# Mutating a nanobody against a UGSC family protein

The target is a UGSC family (seleno)protein from Micrococcales, possibly just one domain of it.

Target sequence: MTAGILDPTISRSSTITTSDTRGTTIGTGTAPTGSPRVPELAGLRVGLLENTKRHAAEVLDAVGAALVEQQAEQPAGRRPIELVRLTKQNFAMPLEGELVERVVRDCDVVVIGVGDCGSCSAAAVADGIALEARGLPVAVVCTEAFDVTSRAMARLKGQSGFPYLLMPHPIANLTPDGIAERGRDLAARIGAHLTGAAA

Starting nanobody, numbered sequentially: QVQLQESGGGLVQPGGSLRLSCAASGTSFSRNRMGWYRQAPGKERELVASIISDRYTNYAESVEGRFTISRDNVKNTLYLQMNSLKPEDTAMYYCRDYVYDSWGQGTQVTVSS

Folding the sequences together gives this model.
């Protein structure tokens, strides 16, 4: 079975240990639908892959700012988080191959958002599944109004349990202060999602 | 864009060691996410080990402490050092570059009991 890249012949559930480059074990987890989580975000390149929906880029920027701020409160000597900003060409279509390669090359983890319509929430989930299959931990953000379409796409891709995060809907009418609040609320959940399965 | 060729497989007794190599050509895999997978007869292909970045590696629990993934970016080669081999490690082993989603042809490892 040498079949395709997203095919079901690759095991979807395995127990994974994470080690530093010197081989010291630093965590153990299960990766049932995707890649192993990372033990922490310090020193990593965090991709912010926005989908061109109104305020999506600003929400993801606010998430990034909150993650950086939270790290600045840590003891000195920790490596800084690097934010990598990326934009889809079409919110309703799958990521194009060249952009997939760029994301996987340039990011250690990725936040995808925001799925705030039927087609864009479905696309965000599909993209998350595709990037996870490339070994990249992903946090997919959709709004609560599109939970049904998000779940439906996960099911269509054979991953009914694919974890995505929901935020309050709508985002298109948020003020700058509202965007900042959403970013702070999301950052803790995104951080936990990208690292929390490590145990 | 990248072509991967595994080598270093073979027949070995339980408790023995092998070192697999995966040479890349066509383009550099420097710092790319890379992994080793294996597929035993009648089973699905499974992740054995991966390098996420310069900082982290992941291992399947079944191989933790026995296998070590590493790479040489100058030689454009990924390695899998396999120690304390068991019959259940018998499989075809594949190298993967996640950036290009490229796979090698595989190298057979057989651990005879």
């Amino acid at each position: 079975m040498t079949a395709g890249i997203l095919d079901p012949t690759i095991s979807r559930s395995s127990t994974i240990t994470t080690s530093d480059t010197r081989g010291t074990t630093i965590g153990t987890g299960t990766a049932p639908t995707g890649s192993p989580r990372v033990p922490e975000l310090a020193g990593l390149r965090v991709g912010l892959l926005e989908n061109t929906k109104r305020h999506a880029a600003e929400v993801l920027d606010a998430v990034g700012a909150a993650l950086v701020e939270q790290q600045a409160e840590q003891p000195a000597g920790r490596r800084p988080i690097e934010l990598v900003r990326l934009t889809k060409q079409n919110f309703a279509m799958p990521l194009e191959g060249e952009l997939v390669e760029r994301v996987v090359r340039d990011c250690d983890v990725v936040v995808i958002g925001v799925g705030d319509c039927g087609s864009c929430s479905a696309a965000a989930v599909a993209d998350g599944i595709a990037l996870e299959a490339r070994g990249l931990p992903v946090a997919v953000v959709c709004t609560e109004a599109f939970d049904v379409t998000s779940r439906a796409m996960a099911r269509l891709k054979g991953q009914s349990g694919f974890p995505y995060l929901l935020m309050p809907h709508p985002i298109a009418n948020l003020t700058p202060d509202g965007i900042a609040e959403r970013g702070r609320d999301l950052a803790a959940r995104i951080g936990a999602h990208l690292t929390g399965a490590a145990a | 864009q990248v072509q991967l060729q595994e080598s270093g497989g073979g027949l070995v007794q339980p408790g023995g060691s092998l070192r697999l190599s995966c040479a890349a050509s066509g383009t550099s895999f420097s710092r790319n996410r890379m992994g080793w997978y294996r597929q035993a007869p009648g089973k699905e292909r499974e992740l054995v080990a991966s390098i996420i970045s310069d900082r982290y590696t992941n291992y399947a629990e079944s191989v933790e402490g026995r296998f070590t993934i590493s790479r040489d970016n100058v030689k454009n080669t990924l390695y899998l050092q396999m120690n304390s081999l068991k019959p259940e490690d018998t499989a075809m082993y594949y190298c993967r570059d996640y950036v290009y989603d490229s796979w090698g042809q595989g190298t057979q490892v057989t651990v005879s009991s």

All structures and binding effects described here are computed, and none is measured.

## Y98D + V99P

Problem: The starting nanobody is the baseline, the best design so far. What happens with aspartate and proline in its CDR3?

Solution: Predicted binding is sharply reduced, with no reliable placement on the target. In the baseline, Tyr98 lies against target Arg134 and Gly135, Val99 meets target Glu101, Val104 and Arg105, and both hydrogen-bond to Arg134 through their backbones. Losing the ring or constraining the backbone could disrupt this.

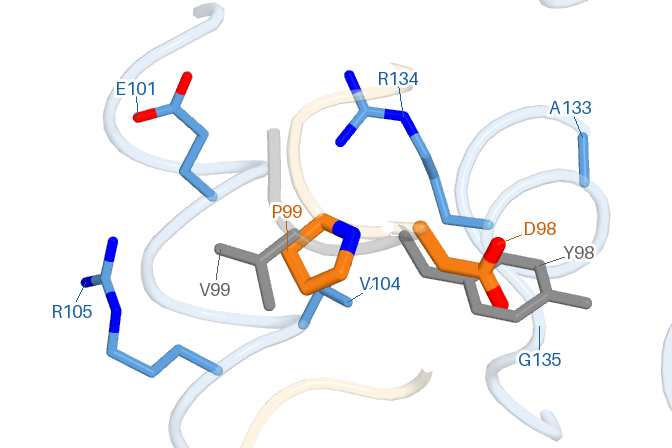
Y98D + V99P near target Val104 and Arg134, with old side chains gray, new ones orange and target residues blue. Each close-up shows one of several predicted models, with close polar atoms joined by dashes; the text counts only contacts that most of the models share.

## N32W + Y98E

Problem: How does tryptophan in CDR1 fare alongside glutamate in CDR3?

Solution: The variant is predicted to bind far worse and has no dependable pose. Asn32 only grazes target Arg105, so Tyr98 is the more obvious loss. An acid near target Arg134 sounds attractive, but may be a poor substitute for a broad ring.

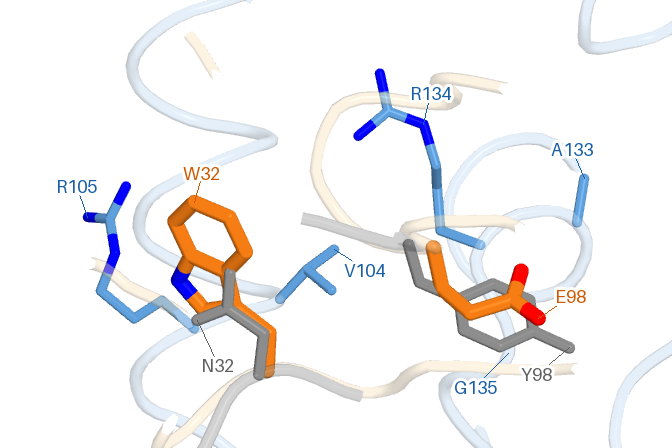
N32W + Y98E near target Arg105 and Arg134.

## R96Q + V99W

Problem: What if CDR3 loses a positive charge and gains a large ring?

Solution: Binding is much less likely, by the model, and the pose is uncertain. Glutamine would relieve repulsion between binder Arg96 and target Arg134, but risks Arg96's hydrogen bond to the target's Ala133 backbone. Tryptophan may also crowd the space Val99 occupies.

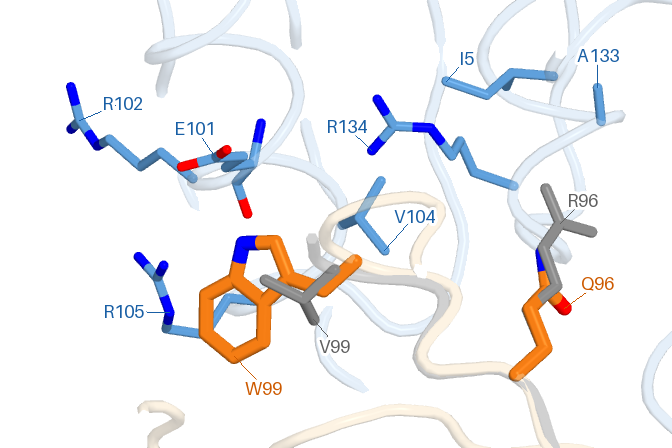
R96Q + V99W near target Val104, Ala133 and Arg134.

## N58V + D101Y

Problem: Do valine in CDR2 and tyrosine in CDR3 suit this target?

Solution: Predicted binding is greatly reduced, and no clear complex emerges. Asn58 touches target Ile16 and Pro36 and hydrogen-bonds to Thr18, while binder Asp101 forms a salt bridge with target Arg134. Valine's side chain cannot hydrogen-bond, and tyrosine lacks the negative charge.

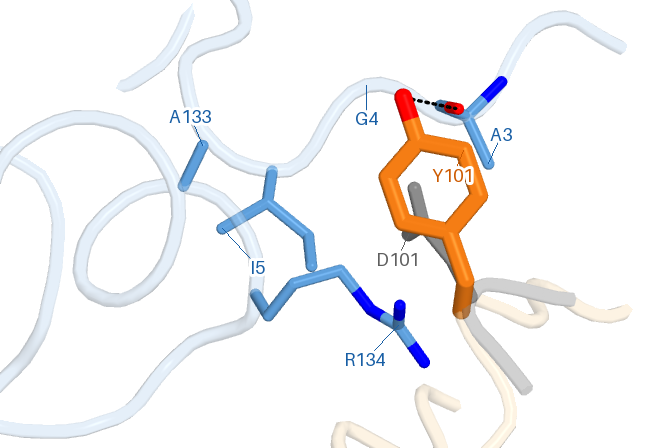
D101Y near target Ala133 and Arg134.

## R33I + Y98W

Problem: What follows from isoleucine in CDR1 and a larger ring in CDR3?

Solution: The model predicts far worse binding and cannot place the variant reliably. Arg33 hydrogen-bonds to the target's Gly135 backbone, which isoleucine's side chain cannot do. Tryptophan may also fit poorly where Tyr98 meets target Arg134 and Gly135.

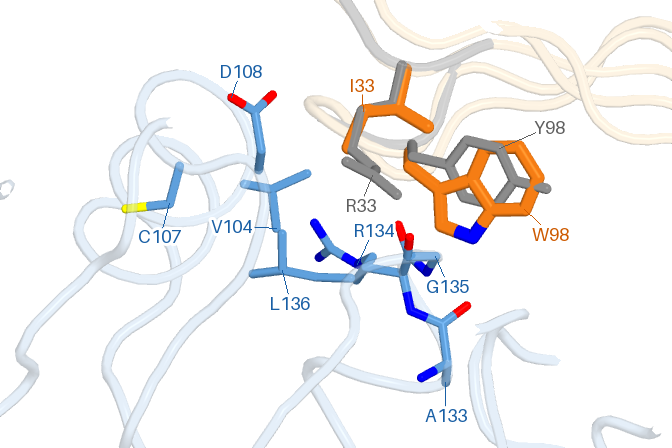
R33I + Y98W near target Arg134 and Gly135.

## D54H

Problem: What does replacing a CDR2 aspartate with histidine do?

Solution: Predicted binding is improved, and this variant becomes the baseline. Both old and new residues merely brush target Thr21. A negative charge is gone, but the contacts do not explain the gain.

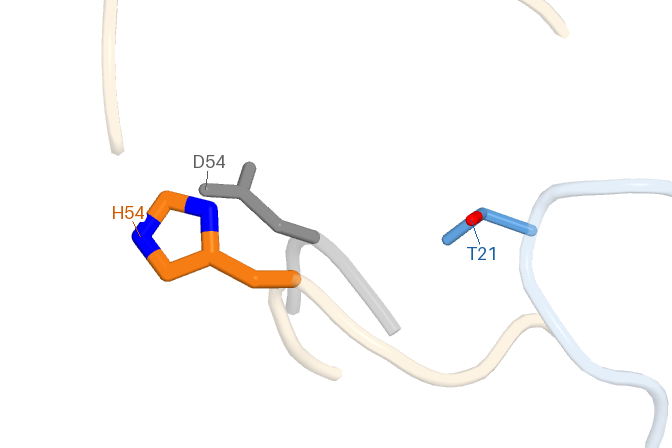
D54H beside target Thr21.

## H54Q + Y56M

Problem: How does CDR2 respond when two rings become flexible chains?

Solution: The variant is much less likely to bind, by the model, and lacks a trustworthy pose. His54 makes little contact, whereas Tyr56 rests against target Asp20, Ile26, Pro39 and Leu44. That largely nonpolar patch may prefer a rigid ring to methionine.

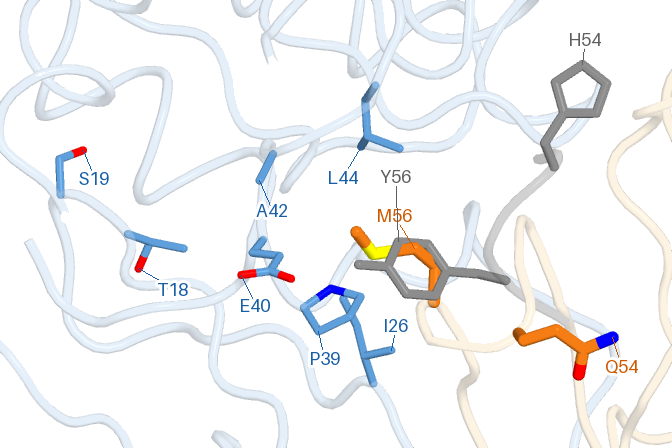
H54Q + Y56M near target Ile26, Pro39 and Leu44.

## N58H + R96Y

Problem: What do histidine in CDR2 and tyrosine in CDR3 bring?

Solution: Predicted binding is heavily reduced, leaving the pose unresolved. Histidine could still hydrogen-bond to target Thr18, as Asn58 does. Tyrosine, however, may not reproduce Arg96's bond to the target's Ala133 backbone.

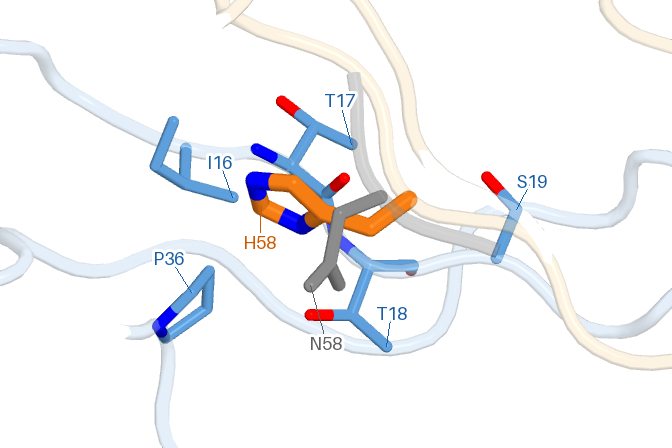
N58H near target Ile16, Thr18 and Pro36.

## N58H + Y59R

Problem: What if the same histidine comes with a neighbouring arginine?

Solution: Predicted binding is essentially unchanged, so the baseline stays. The pose shifts, but His58 keeps the contacts with target Ile16 and Pro36 and the bond to Thr18. Arg59 retains Tyr59's backbone pairing with target Thr17 and adds a hydrogen bond to Ser19. Histidine is tolerated here, casting suspicion on R96Y in the previous variant.

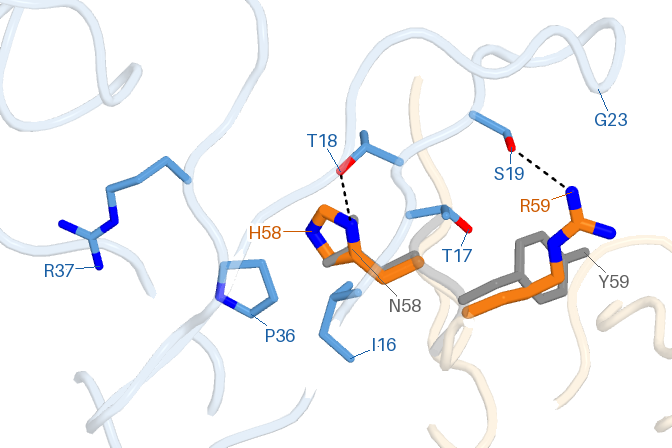
N58H + Y59R near target Thr17, Thr18, Ser19 and Pro36.

## Y56F + D101P

Problem: How does removing a CDR2 hydroxyl combine with a CDR3 proline?

Solution: This variant is predicted to bind much worse, with no credible placement. Phenylalanine preserves the ring that meets target Pro39 and Leu44. Proline removes binder Asp101's salt bridge to target Arg134 and restricts the backbone, making it the likelier cause.

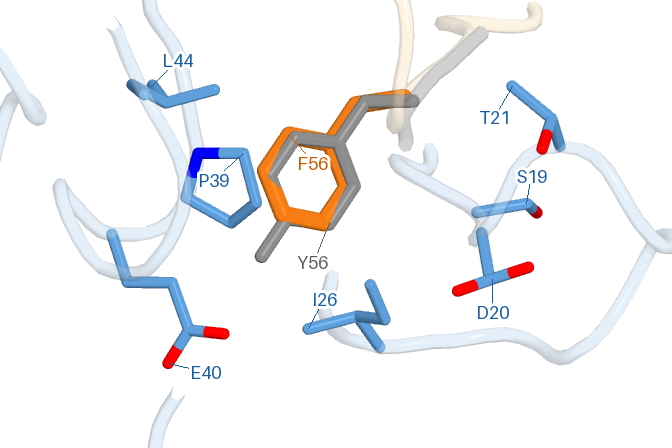
Y56F near target Ile26, Pro39 and Leu44.

## S53Y + D101S

Problem: What happens when CDR2 gains bulk and CDR3 loses an acid?

Solution: Predicted binding is steeply reduced, and the arrangement is uncertain. Ser53 sits against target Asp108, where tyrosine may not fit. Serine at binder position 101 also forfeits the salt bridge to target Arg134.

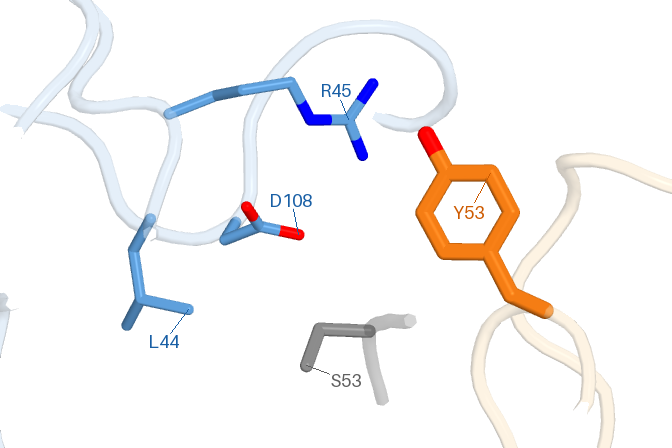
S53Y near target Leu44 and Asp108.

## S53D

Problem: What does aspartate alone do at this CDR2 position?

Solution: Binding becomes far less likely, by the model, and no reliable pose remains. This variant isolates position 53. Ser53 touches target Asp108, so a larger, negatively charged replacement probably brings repulsion and perhaps crowding.

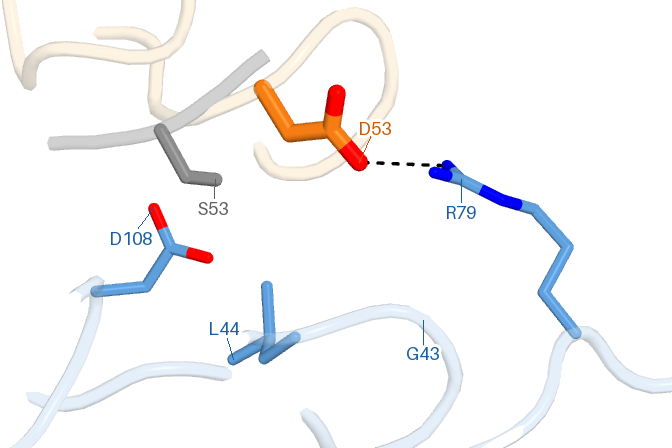
S53D near target Leu44, Arg79 and Asp108.

## Y56F + N58Y

Problem: How does Y56F fare when paired with another ring in CDR2?

Solution: The variant is predicted to bind better and becomes the baseline. The pose shifts: Phe56 keeps target Pro39 and Leu44 but exchanges Asp20 and Ile26 for Val38 and Glu40. Tyr58 lies against target Pro36, giving up Asn58's contacts with Ile16 and Thr18.

Binder Arg55, Thr57 and Tyr59 lose their backbone pairing with target Thr21, Ser19 and Thr17, respectively. Aromatic rings pack well against proline, which may compensate, but neither mutation can be credited alone.

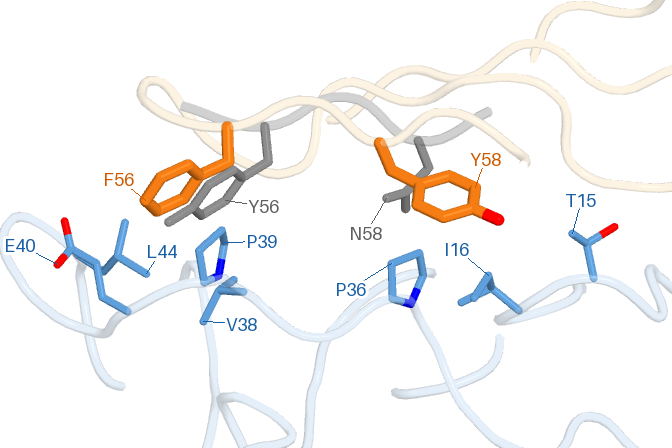
Y56F + N58Y near target Pro36, Val38, Pro39 and Leu44.

## F56Y + D101Y

Problem: What if the CDR2 hydroxyl returns along with a CDR3 tyrosine?

Solution: Predicted binding is greatly reduced, without a dependable pose. The hydroxyl may not suit Phe56's place against target Val38, Pro39, Glu40 and Leu44. Earlier baselines tolerate Tyr56, though, so losing binder Asp101's salt bridge to target Arg134 is the stronger suspect.

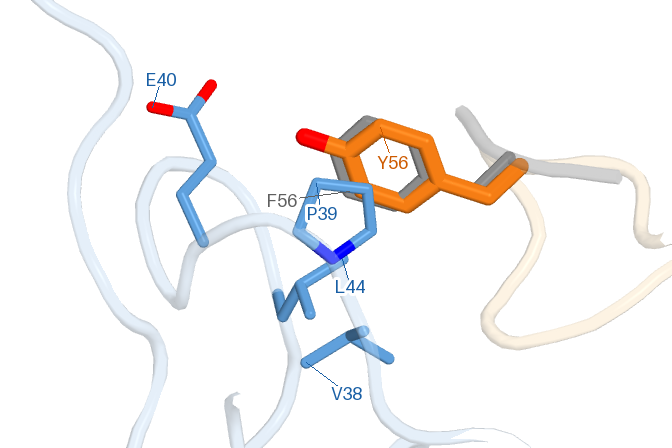
F56Y near target Val38, Pro39, Glu40 and Leu44.

## S53T + Y98I

Problem: How do branched side chains behave in CDR2 and CDR3?

Solution: The model predicts much worse binding, in a shifted pose. Thr53 keeps Ser53's contact with target Asp108 and adds Leu44. Ile98 only skims target Ala133, Arg134 and Gly135, losing Tyr98's close packing and backbone bond.

Binder Arg96 loses its bond to target Ala133, and framework Leu47 leaves target Pro36. Binder Arg33 gains contacts with target Cys107 and Gly135, and binder Ile52 with target Pro36, but these apparently cannot offset the loosened CDR3.

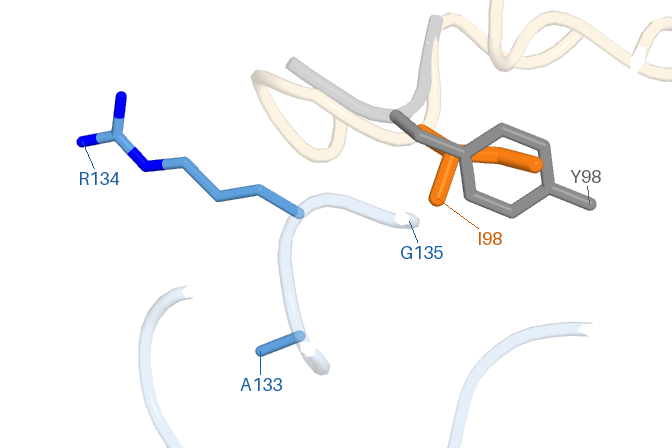
Y98I near target Ala133, Arg134 and Gly135.

## Y58L + Y100K

Problem: What comes of exchanging tyrosines for leucine in CDR2 and lysine in CDR3?

Solution: Predicted binding is strongly reduced, and the pose moves. Leu58 retains target Pro36 and adds Ile16. Lys100 keeps Tyr100's contact with target Glu101 and forms a salt bridge there, but sits near the like charge of target Arg105.

Binder Arg55 regains its backbone bond to target Thr21 and Phe56 reaches target Ile26, while binder Leu47 loses target Pro36. Repulsion or the missing rings may outweigh the new contacts.

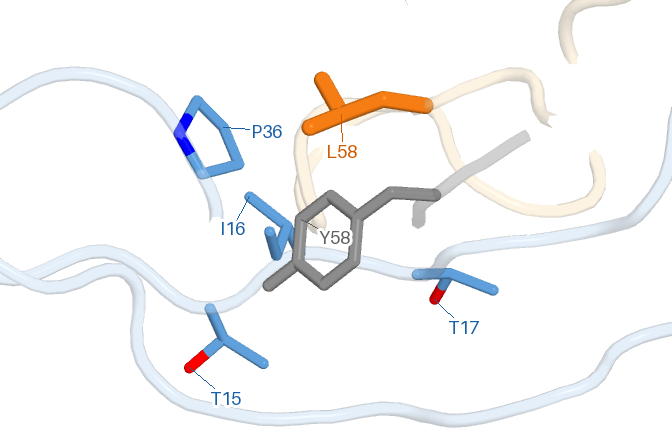
Y58L near target Ile16 and Pro36.

## What this target wants

The best design carries D54H + Y56F + N58Y. It is predicted to bind far better than the start, with a confidently modelled interface.

Final nanobody: QVQLQESGGGLVQPGGSLRLSCAASGTSFSRNRMGWYRQAPGKERELVASIISHRFTYYAESVEGRFTISRDNVKNTLYLQMNSLKPEDTAMYYCRDYVYDSWGQGTQVTVSS

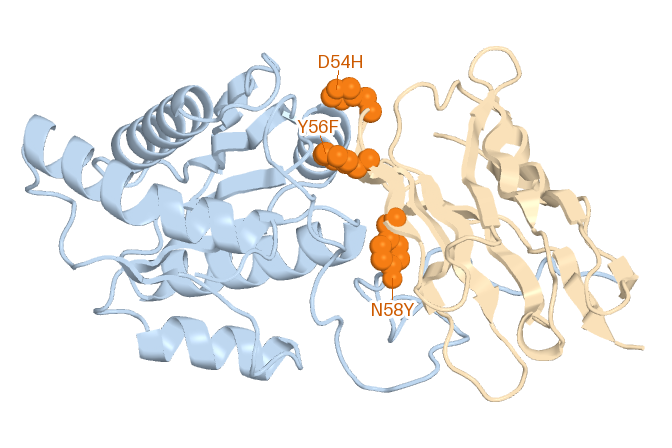
The final complex, with the target pale blue, the nanobody pale orange and the D54H + Y56F + N58Y side chains as orange spheres.

The predictions favor keeping CDR3 intact around target Arg134: Arg96 for its bond to target Ala133, aromatic Tyr98, compact Val99, Tyr100 against target Glu101, and acidic Asp101 for the salt bridge. Binder Arg33 supports this region by bonding to target Gly135. These positions change only in paired mutations, so their individual importance is inferred.

In CDR2, the predictions favor small, neutral Ser53 beside target Asp108, histidine over aspartate at 54, and the rings of Phe56 and Tyr58 along the target's Pro36 to Leu44 stretch. Binder Leu47 also meets target Pro36, and binder Arg55 forms a salt bridge with target Glu40.

They argue against an acid at binder position 53, replacing Tyr98, removing Asp101's charge, and counting on a new salt bridge when a like charge lies next to it.